User: The target is an antibiotic biosynthesis monooxygenase from Actinomycetes.

Target sequence: MIVRLWRAAVLTGQELEYDAFARDVSQPMFEQQEGFRGVMFSRSGERCLVITLWADQASLETLAASPRYHETVKRISALIQPETTTEVYEVQGGNLTGTSRTG

Starting minibinder: SEEIEKIVEKYEKELEEIIEKHKDGEDKREAFKELRAARKEFIKEVKKADGGLSEDAIERLWDIASDAFFEVFGIDY

Here is the predicted structure of the unmutated complex.
């Protein structure tokens, strides 16, 4: 399993539009991708961190080739500064117990 | 329509000029500021030319107009 970390800065004043875009456009786009395993959208003010989980490296290659992904990239560029970073790690273990509705 | 095609061609050309202006520089932010301004004007012109276009149709037209820009200045997501 692969974890992918994406970081960007939201344009000042576009935070709510970015949050709506993440919920209504980005999340469905990721969820339809082969090998998708999860996503978390998070921000600290204008600093965005998006965490995605994927079955394998081939899943990331399929995402990168997806027309819907490329269309989404062109749309989100209206909401963020272009200095984006990505990091990819192989998952060595662990679980997600802190995200329960009761937690 | 012919009017929509002319708008797409106009912005393809405008974006080619933005690419040429910034392709050898290090100021990616300035290139994207100009892209965002062009996109706002493109949407206004397309809606004025055909007010019945869906948001998805407008985004696909922008996808065509902006393709070359993102080949040069692409970002990851």
């Amino acid at each position: 399993m692969i974890v992918r970390l994406w970081r960007a800065a939201v344009l000042t004043g576009q935070e709510l539009e970015y949050d709506a875009f993440a919920r209504d456009v980005s999340q469905p786009m990721f969820e339809q991708q082969e090998g998708f395993r999860g996503v978390m959208f998070s921000r600290s003010g204008e600093r965005c961190l998006v965490i995605t989980l994927w079955a394998d490296q081939a899943s990331l290659e399929t995402l990168a080739a997806s027309p819907r992904y490329h269309e989404t990239v062109k749309r989100i560029s209206a909401l963020i500064q272009p200095e984006t970073t990505t990091e990819v790690y192989e998952v060595q273990g662990g679980n997600l117990t802190g995200t329960s509705r009761t937690g | 329509s012919e009017e929509i095609e002319k708008i797409v061609e106009k912005y393809e050309k405008e974006l080619e000029e933005i690419i040429e202006k910034h392709k050898d520089g290090e100021d990616k932010r300035e290139a994207f500021k100009e892209l965002r301004a062009a996109r706002k004007e493109f949407i206004k012109e397309v809606k004025k030319a055909d007010g019945g276009l869906s948001e998805d149709a407008i985004e696909r037209l922008w996808d065509i107009a902006s393709d070359a820009f993102f080949e040069v200045f692409g970002i990851d997501y």

How does the binder sit?

Advisor: Its second and third helices lie against the target's K74–A78 helical stretch and the following loop. Its tail ends in Y77, which nestles among target W6, S26, F30, Y69, T72 and I76. All structures and binding changes here are computational predictions, not observations.

User: With this as the baseline, what does a round of D63V/I75L/D76E do?

Advisor: Binder D63 forms a salt bridge with target K74, I75 touches target V73, S77, P82 and T84, and D76 meets target W6 and T86. Predicted affinity is about unchanged, so the baseline stays. A new hydrogen bond from E76 to target T86 may offset the lost bridge.

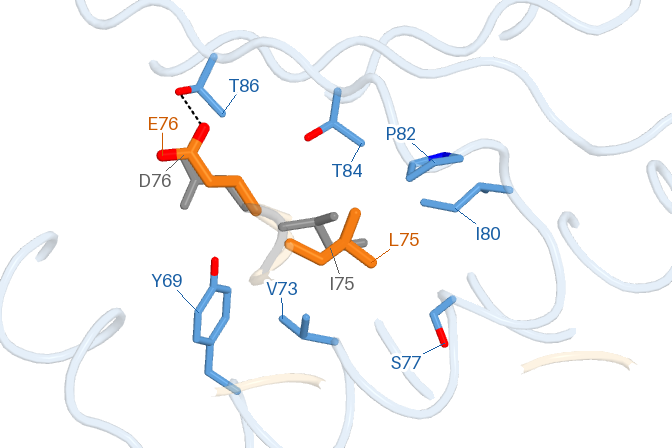
I75L/D76E near target V73, P82 and T86, with old side chains gray, new ones orange and target residues blue. Throughout, dashed lines are the polar contacts of just the one model drawn; the text follows the consensus of the predictions, so the two can differ.

User: What about R39M/E59M/F70D?

Advisor: R39 rests on target A78, E59 on target R75, and F70 on target K74 and S77. Computed binding goes down sharply, with no reliable placement of the binder. Putting a charge where an aromatic ring packs is a plausible cause, though no substitution is isolated.

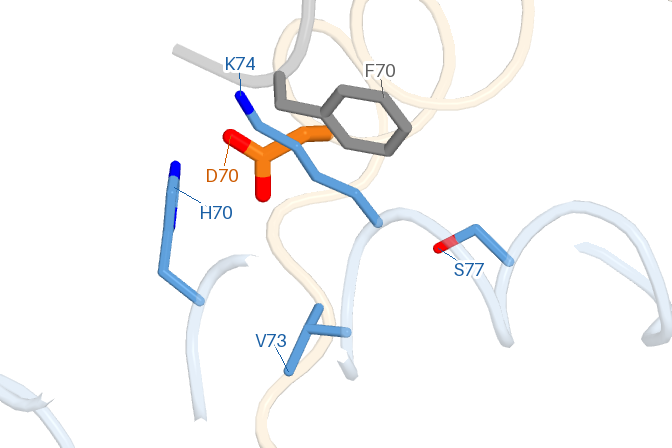
F70D beside target K74 and S77.

User: And R29L/D67Y/D76Q?

Advisor: R29 and D67 form salt bridges with target E83 and K74 respectively, while D76 meets target W6 and T86. Predicted affinity decreases greatly. The pose becomes uncertain, perhaps because neutral replacements cannot maintain either charge pair.

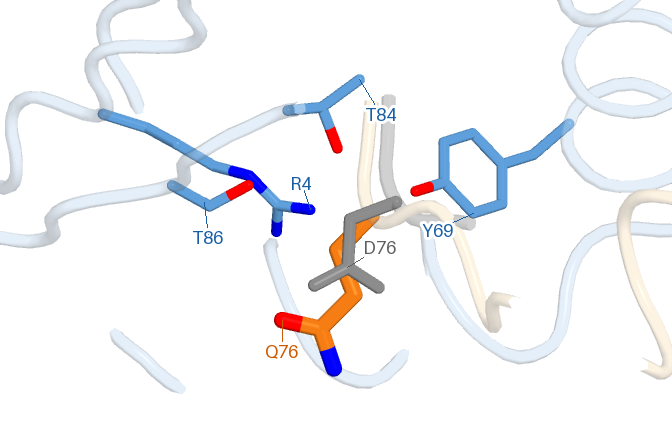
D76Q near target R4 and T86.

User: How does F32N/R36V/I75M fare?

Advisor: F32 and I75 both lie against target S77 and P82, and R36 reaches target L11 and A78. The variant scores far below the baseline. No dependable pose emerges; the smaller N32 and V36 may leave too little packing.

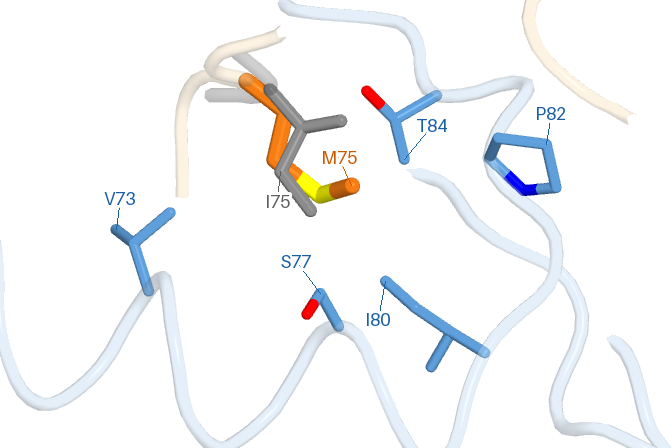
I75M among target V73, S77 and P82.

User: What if the combination is F32N/E55D/R60H?

Advisor: F32 covers target S77 and P82, E55 has no stable partner, and R60 grazes target E71. This is expected to hurt binding. N32 hydrogen-bonds to the backbone of target I80, but both it and binder I75 lose target S77, and I75 also loses target P82. The phenyl ring probably supports this whole patch.

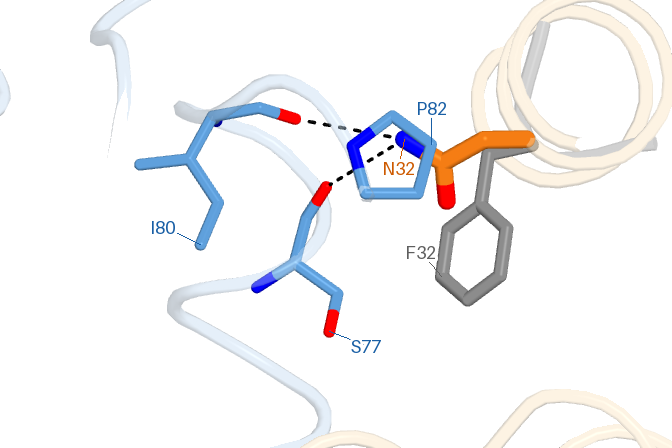
F32N beside target S77, I80 and P82.

User: What comes of K28F/L35Y/I75L?

Advisor: K28 touches target P82, L35 brushes target S77, and I75 spans target V73, S77, P82 and T84. Computed binding holds roughly level, leaving the baseline in place. Y35 adds a hydrogen bond to target K74's backbone, but L75 retains only target P82 and R39 leaves target A78, so gains and losses may cancel.

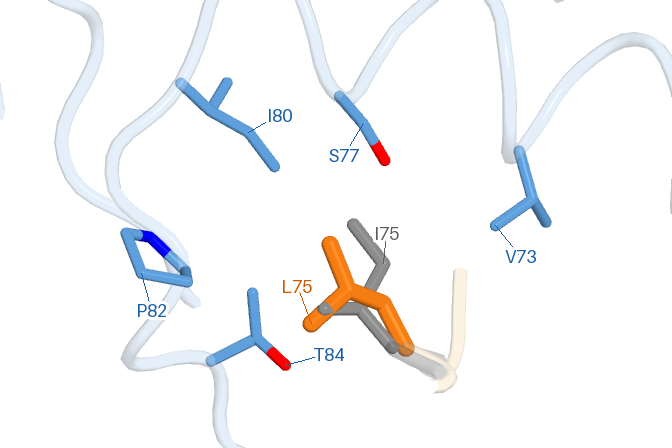
I75L near target V73, S77 and P82.

User: And R39K/E59D/Y77R?

Advisor: R39 and E59 contact target A78 and R75, while Y77 fills the pocket around target W6. These substitutions are predicted to diminish binding severely, and the binder finds no convincing position. The first two preserve charge, so suspicion falls on arginine entering a largely aromatic pocket.

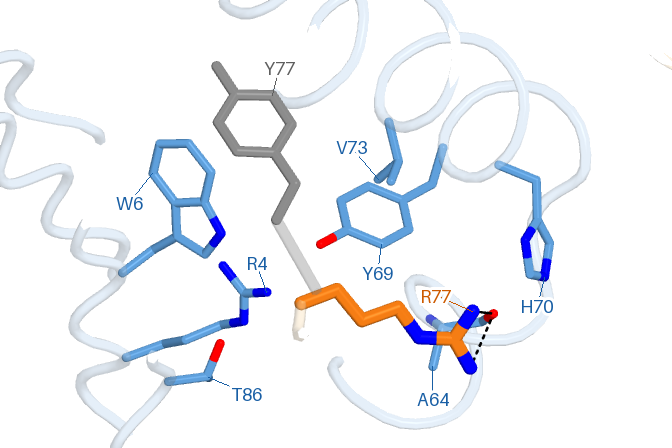
Y77R near target R4, W6 and Y69.

User: What does D27S/I75L/D76E do?

Advisor: D27 has no lasting contact, I75 lies on the patch around target V73 and P82, and D76 meets target W6 and T86. Predicted affinity increases, making this the new baseline. S27 hydrogen-bonds to target E83, L75 reaches target I80, and E76 hydrogen-bonds to target T86. The same tail substitutions bring no gain alongside D63V, so removing a negative charge near target E83 may matter.

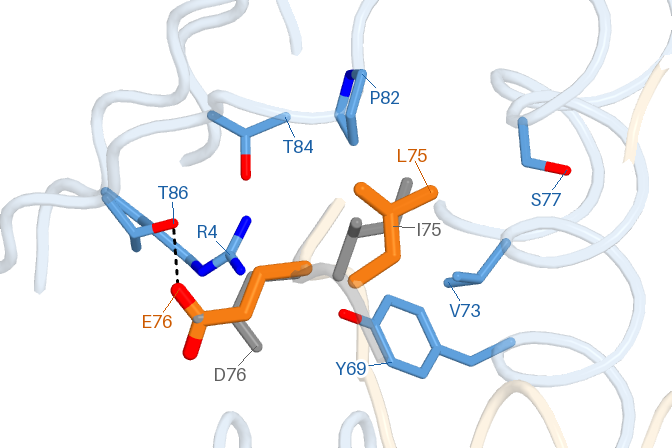
I75L/D76E beside target V73, P82 and T86.

User: From there, how about R29A/D67V/L75F?

Advisor: R29 and D67 pair with target E83 and K74, and L75 touches target V73, S77, I80 and P82. Computed binding goes down steeply. F75 reaches further, to target I76 and T84, and E76 gains a salt bridge to target R4. Losing both original charge pairs probably outweighs these additions.

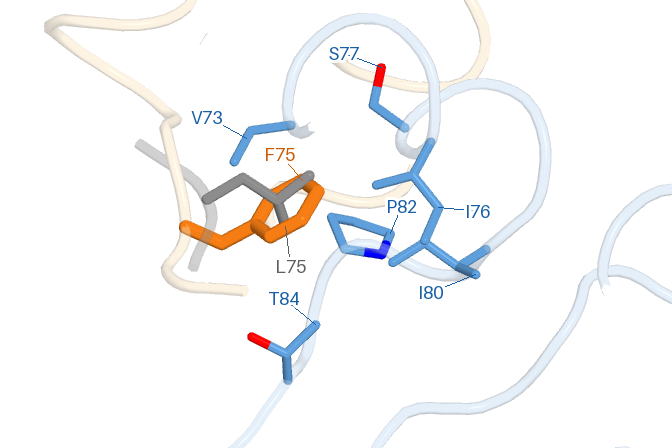
L75F among target V73, I76, I80 and T84.

User: What happens with E2S/W62F/D63V?

Advisor: Neither E2 nor W62 steadily contacts the target; D63 bridges to target K74 but sits near the like-charged target E71. This round scores above the baseline and replaces it. V63 packs against target K74 and R75, D56 pairs with target R75, and R60 settles against target E71, though S27 loses its hydrogen bond. Relieved repulsion may contribute, but the neutral first round also includes D63V, so context seems to matter.

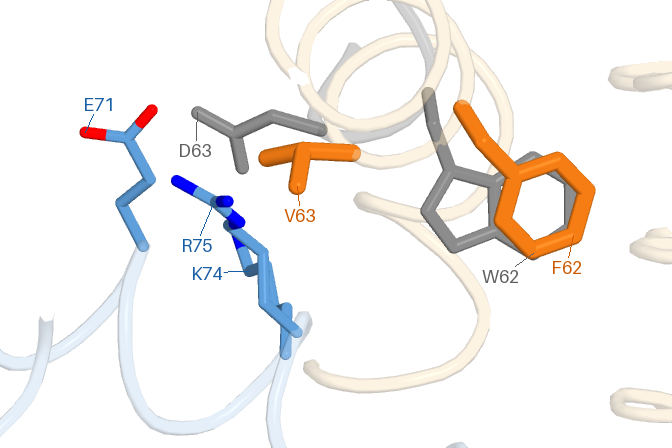
D63V/W62F with target E71, K74 and R75.

User: And E5D/K28P/K33D?

Advisor: Of these, only K28 has a consistent partner, target P82. Predicted affinity decreases markedly. P28 hardly reaches that residue, and binder D56 and R60 lose their salt bridges. Proline may reshape the start of the second helix and shift the binder.

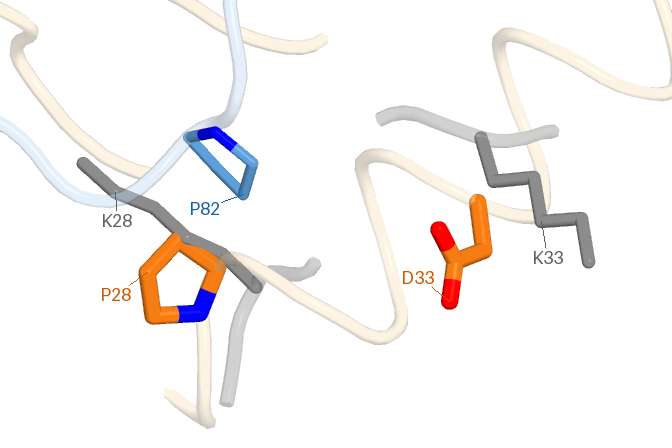
K28P/K33D with target P82.

User: What about R29L/R39Y/E76Q?

Advisor: R29 pairs with target E83, R39 now hydrogen-bonds to target K74 and S77, and E76 to target W6 and T86. The set is expected to hurt binding badly. Without a trustworthy pose, loss of the arginines' polar contacts is only a likely explanation.

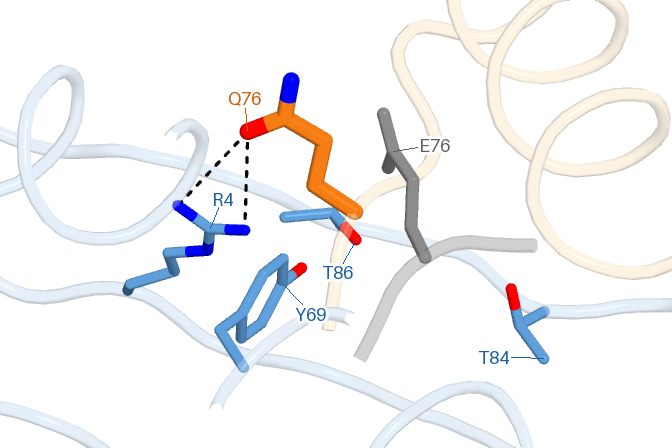
E76Q near target R4 and T86.

User: How does R29T/R36F/F70D compare?

Advisor: R29 contacts target Q81 and E83, R36 target L11 and A78, and F70 target K74 and S77. It scores far below the baseline, with no settled binding arrangement. Losing a salt bridge and aromatic packing together could explain that; the effect of R36F cannot be separated.

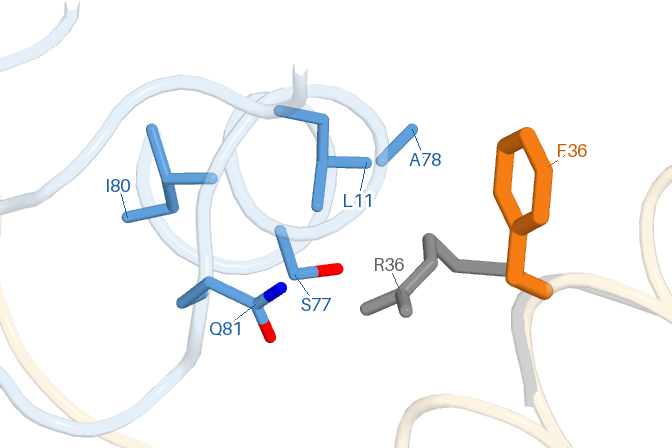
R36F, overlaid on the earlier design's pose, near target L11 and A78.

User: And S2K/R60K/V63D?

Advisor: S2 has no regular contact, R60 bridges to target E71, and V63 leans on target K74 and R75. Computed binding goes down. K60 loses touch with the target, D63 keeps only target K74, and E59 loses its bridge to target R75. A looser hold on this target helix is the likely cause.

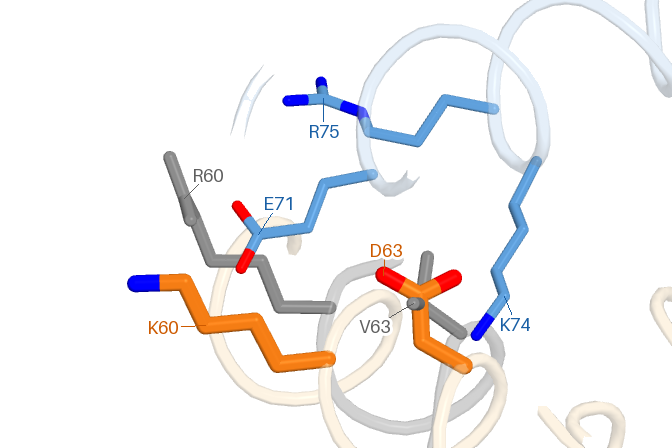
V63D/R60K beside target E71, K74 and R75.

User: What does R29E/D56T/E76W give?

Advisor: R29 and D56 pair with target E83 and R75, and E76 hydrogen-bonds to target W6 and T86. The combination is predicted to diminish binding. W76 keeps the backbone bond and lies against target Y69, but E29 faces the like-charged target E83 and T56 only skims target R75. Poorer charge matching probably dominates.

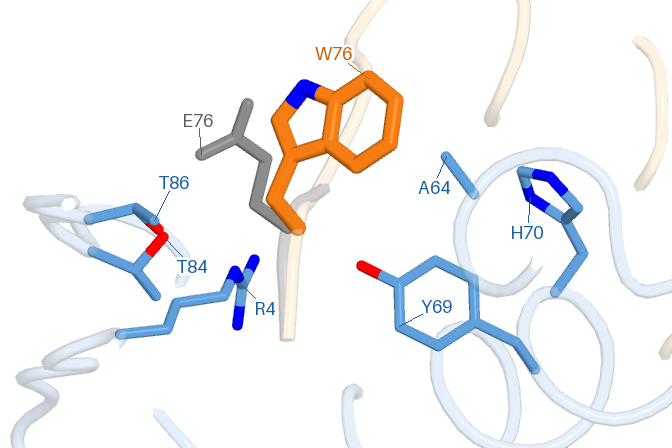
E76W near target R4, Y69 and T86.

User: What about R29H/F32N/Y77I?

Advisor: R29 bridges to target E83, F32 covers target S77 and P82, and Y77 occupies the pocket, hydrogen-bonding to target S26. Predicted affinity decreases drastically, and no clear pose remains. Isoleucine lacks tyrosine's ring and hydroxyl, though all three substitutions may contribute.

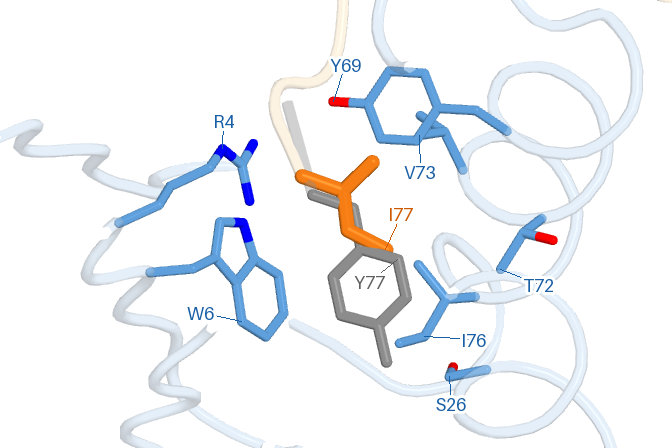
Y77I among target W6, S26 and Y69.

User: Which design is best overall?

Advisor: The one carrying E2S/D27S/W62F/D63V/I75L/D76E, which has a confidently modelled interface and higher predicted affinity than the start.

Its sequence: SSEIEKIVEKYEKELEEIIEKHKDGESKREAFKELRAARKEFIKEVKKADGGLSEDAIERLFVIASDAFFEVFGLEY

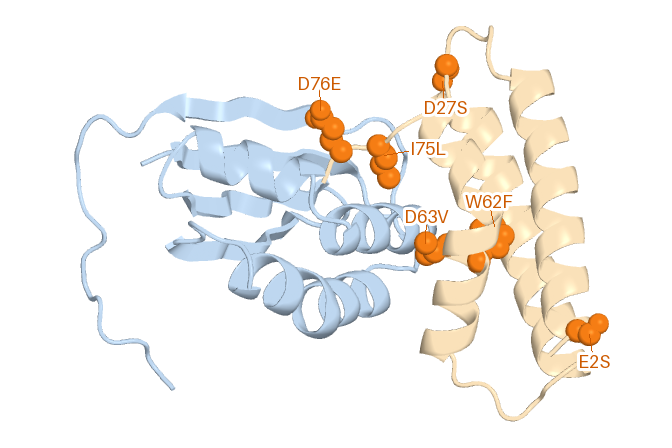
The final complex, with the target pale blue, the binder pale orange and side chains differing from the start as orange spheres.

User: What does this target want from a binder?

Advisor: The predictions favor tyrosine at binder position 77 for the target's aromatic pocket, phenylalanines at 32 and 70 around target S77, and an aliphatic residue at 75. Position 76 bonds to target W6 through its backbone, and glutamate there also hydrogen-bonds to target T86.

Around that core, they favor complementary charges: R29 for target E83, D67 for target K74, D56 and E59 for target R75, and R60 for target E71. The best design also keeps R36 and R39 against target A78 and has uncharged residues at 27 and 63.

Because the substitutions come in groups, individual preferences are inferences. The predictions argue against replacing the interface aromatics with polar or smaller residues, placing proline at 28, or giving up salt bridges for extra hydrophobic contact.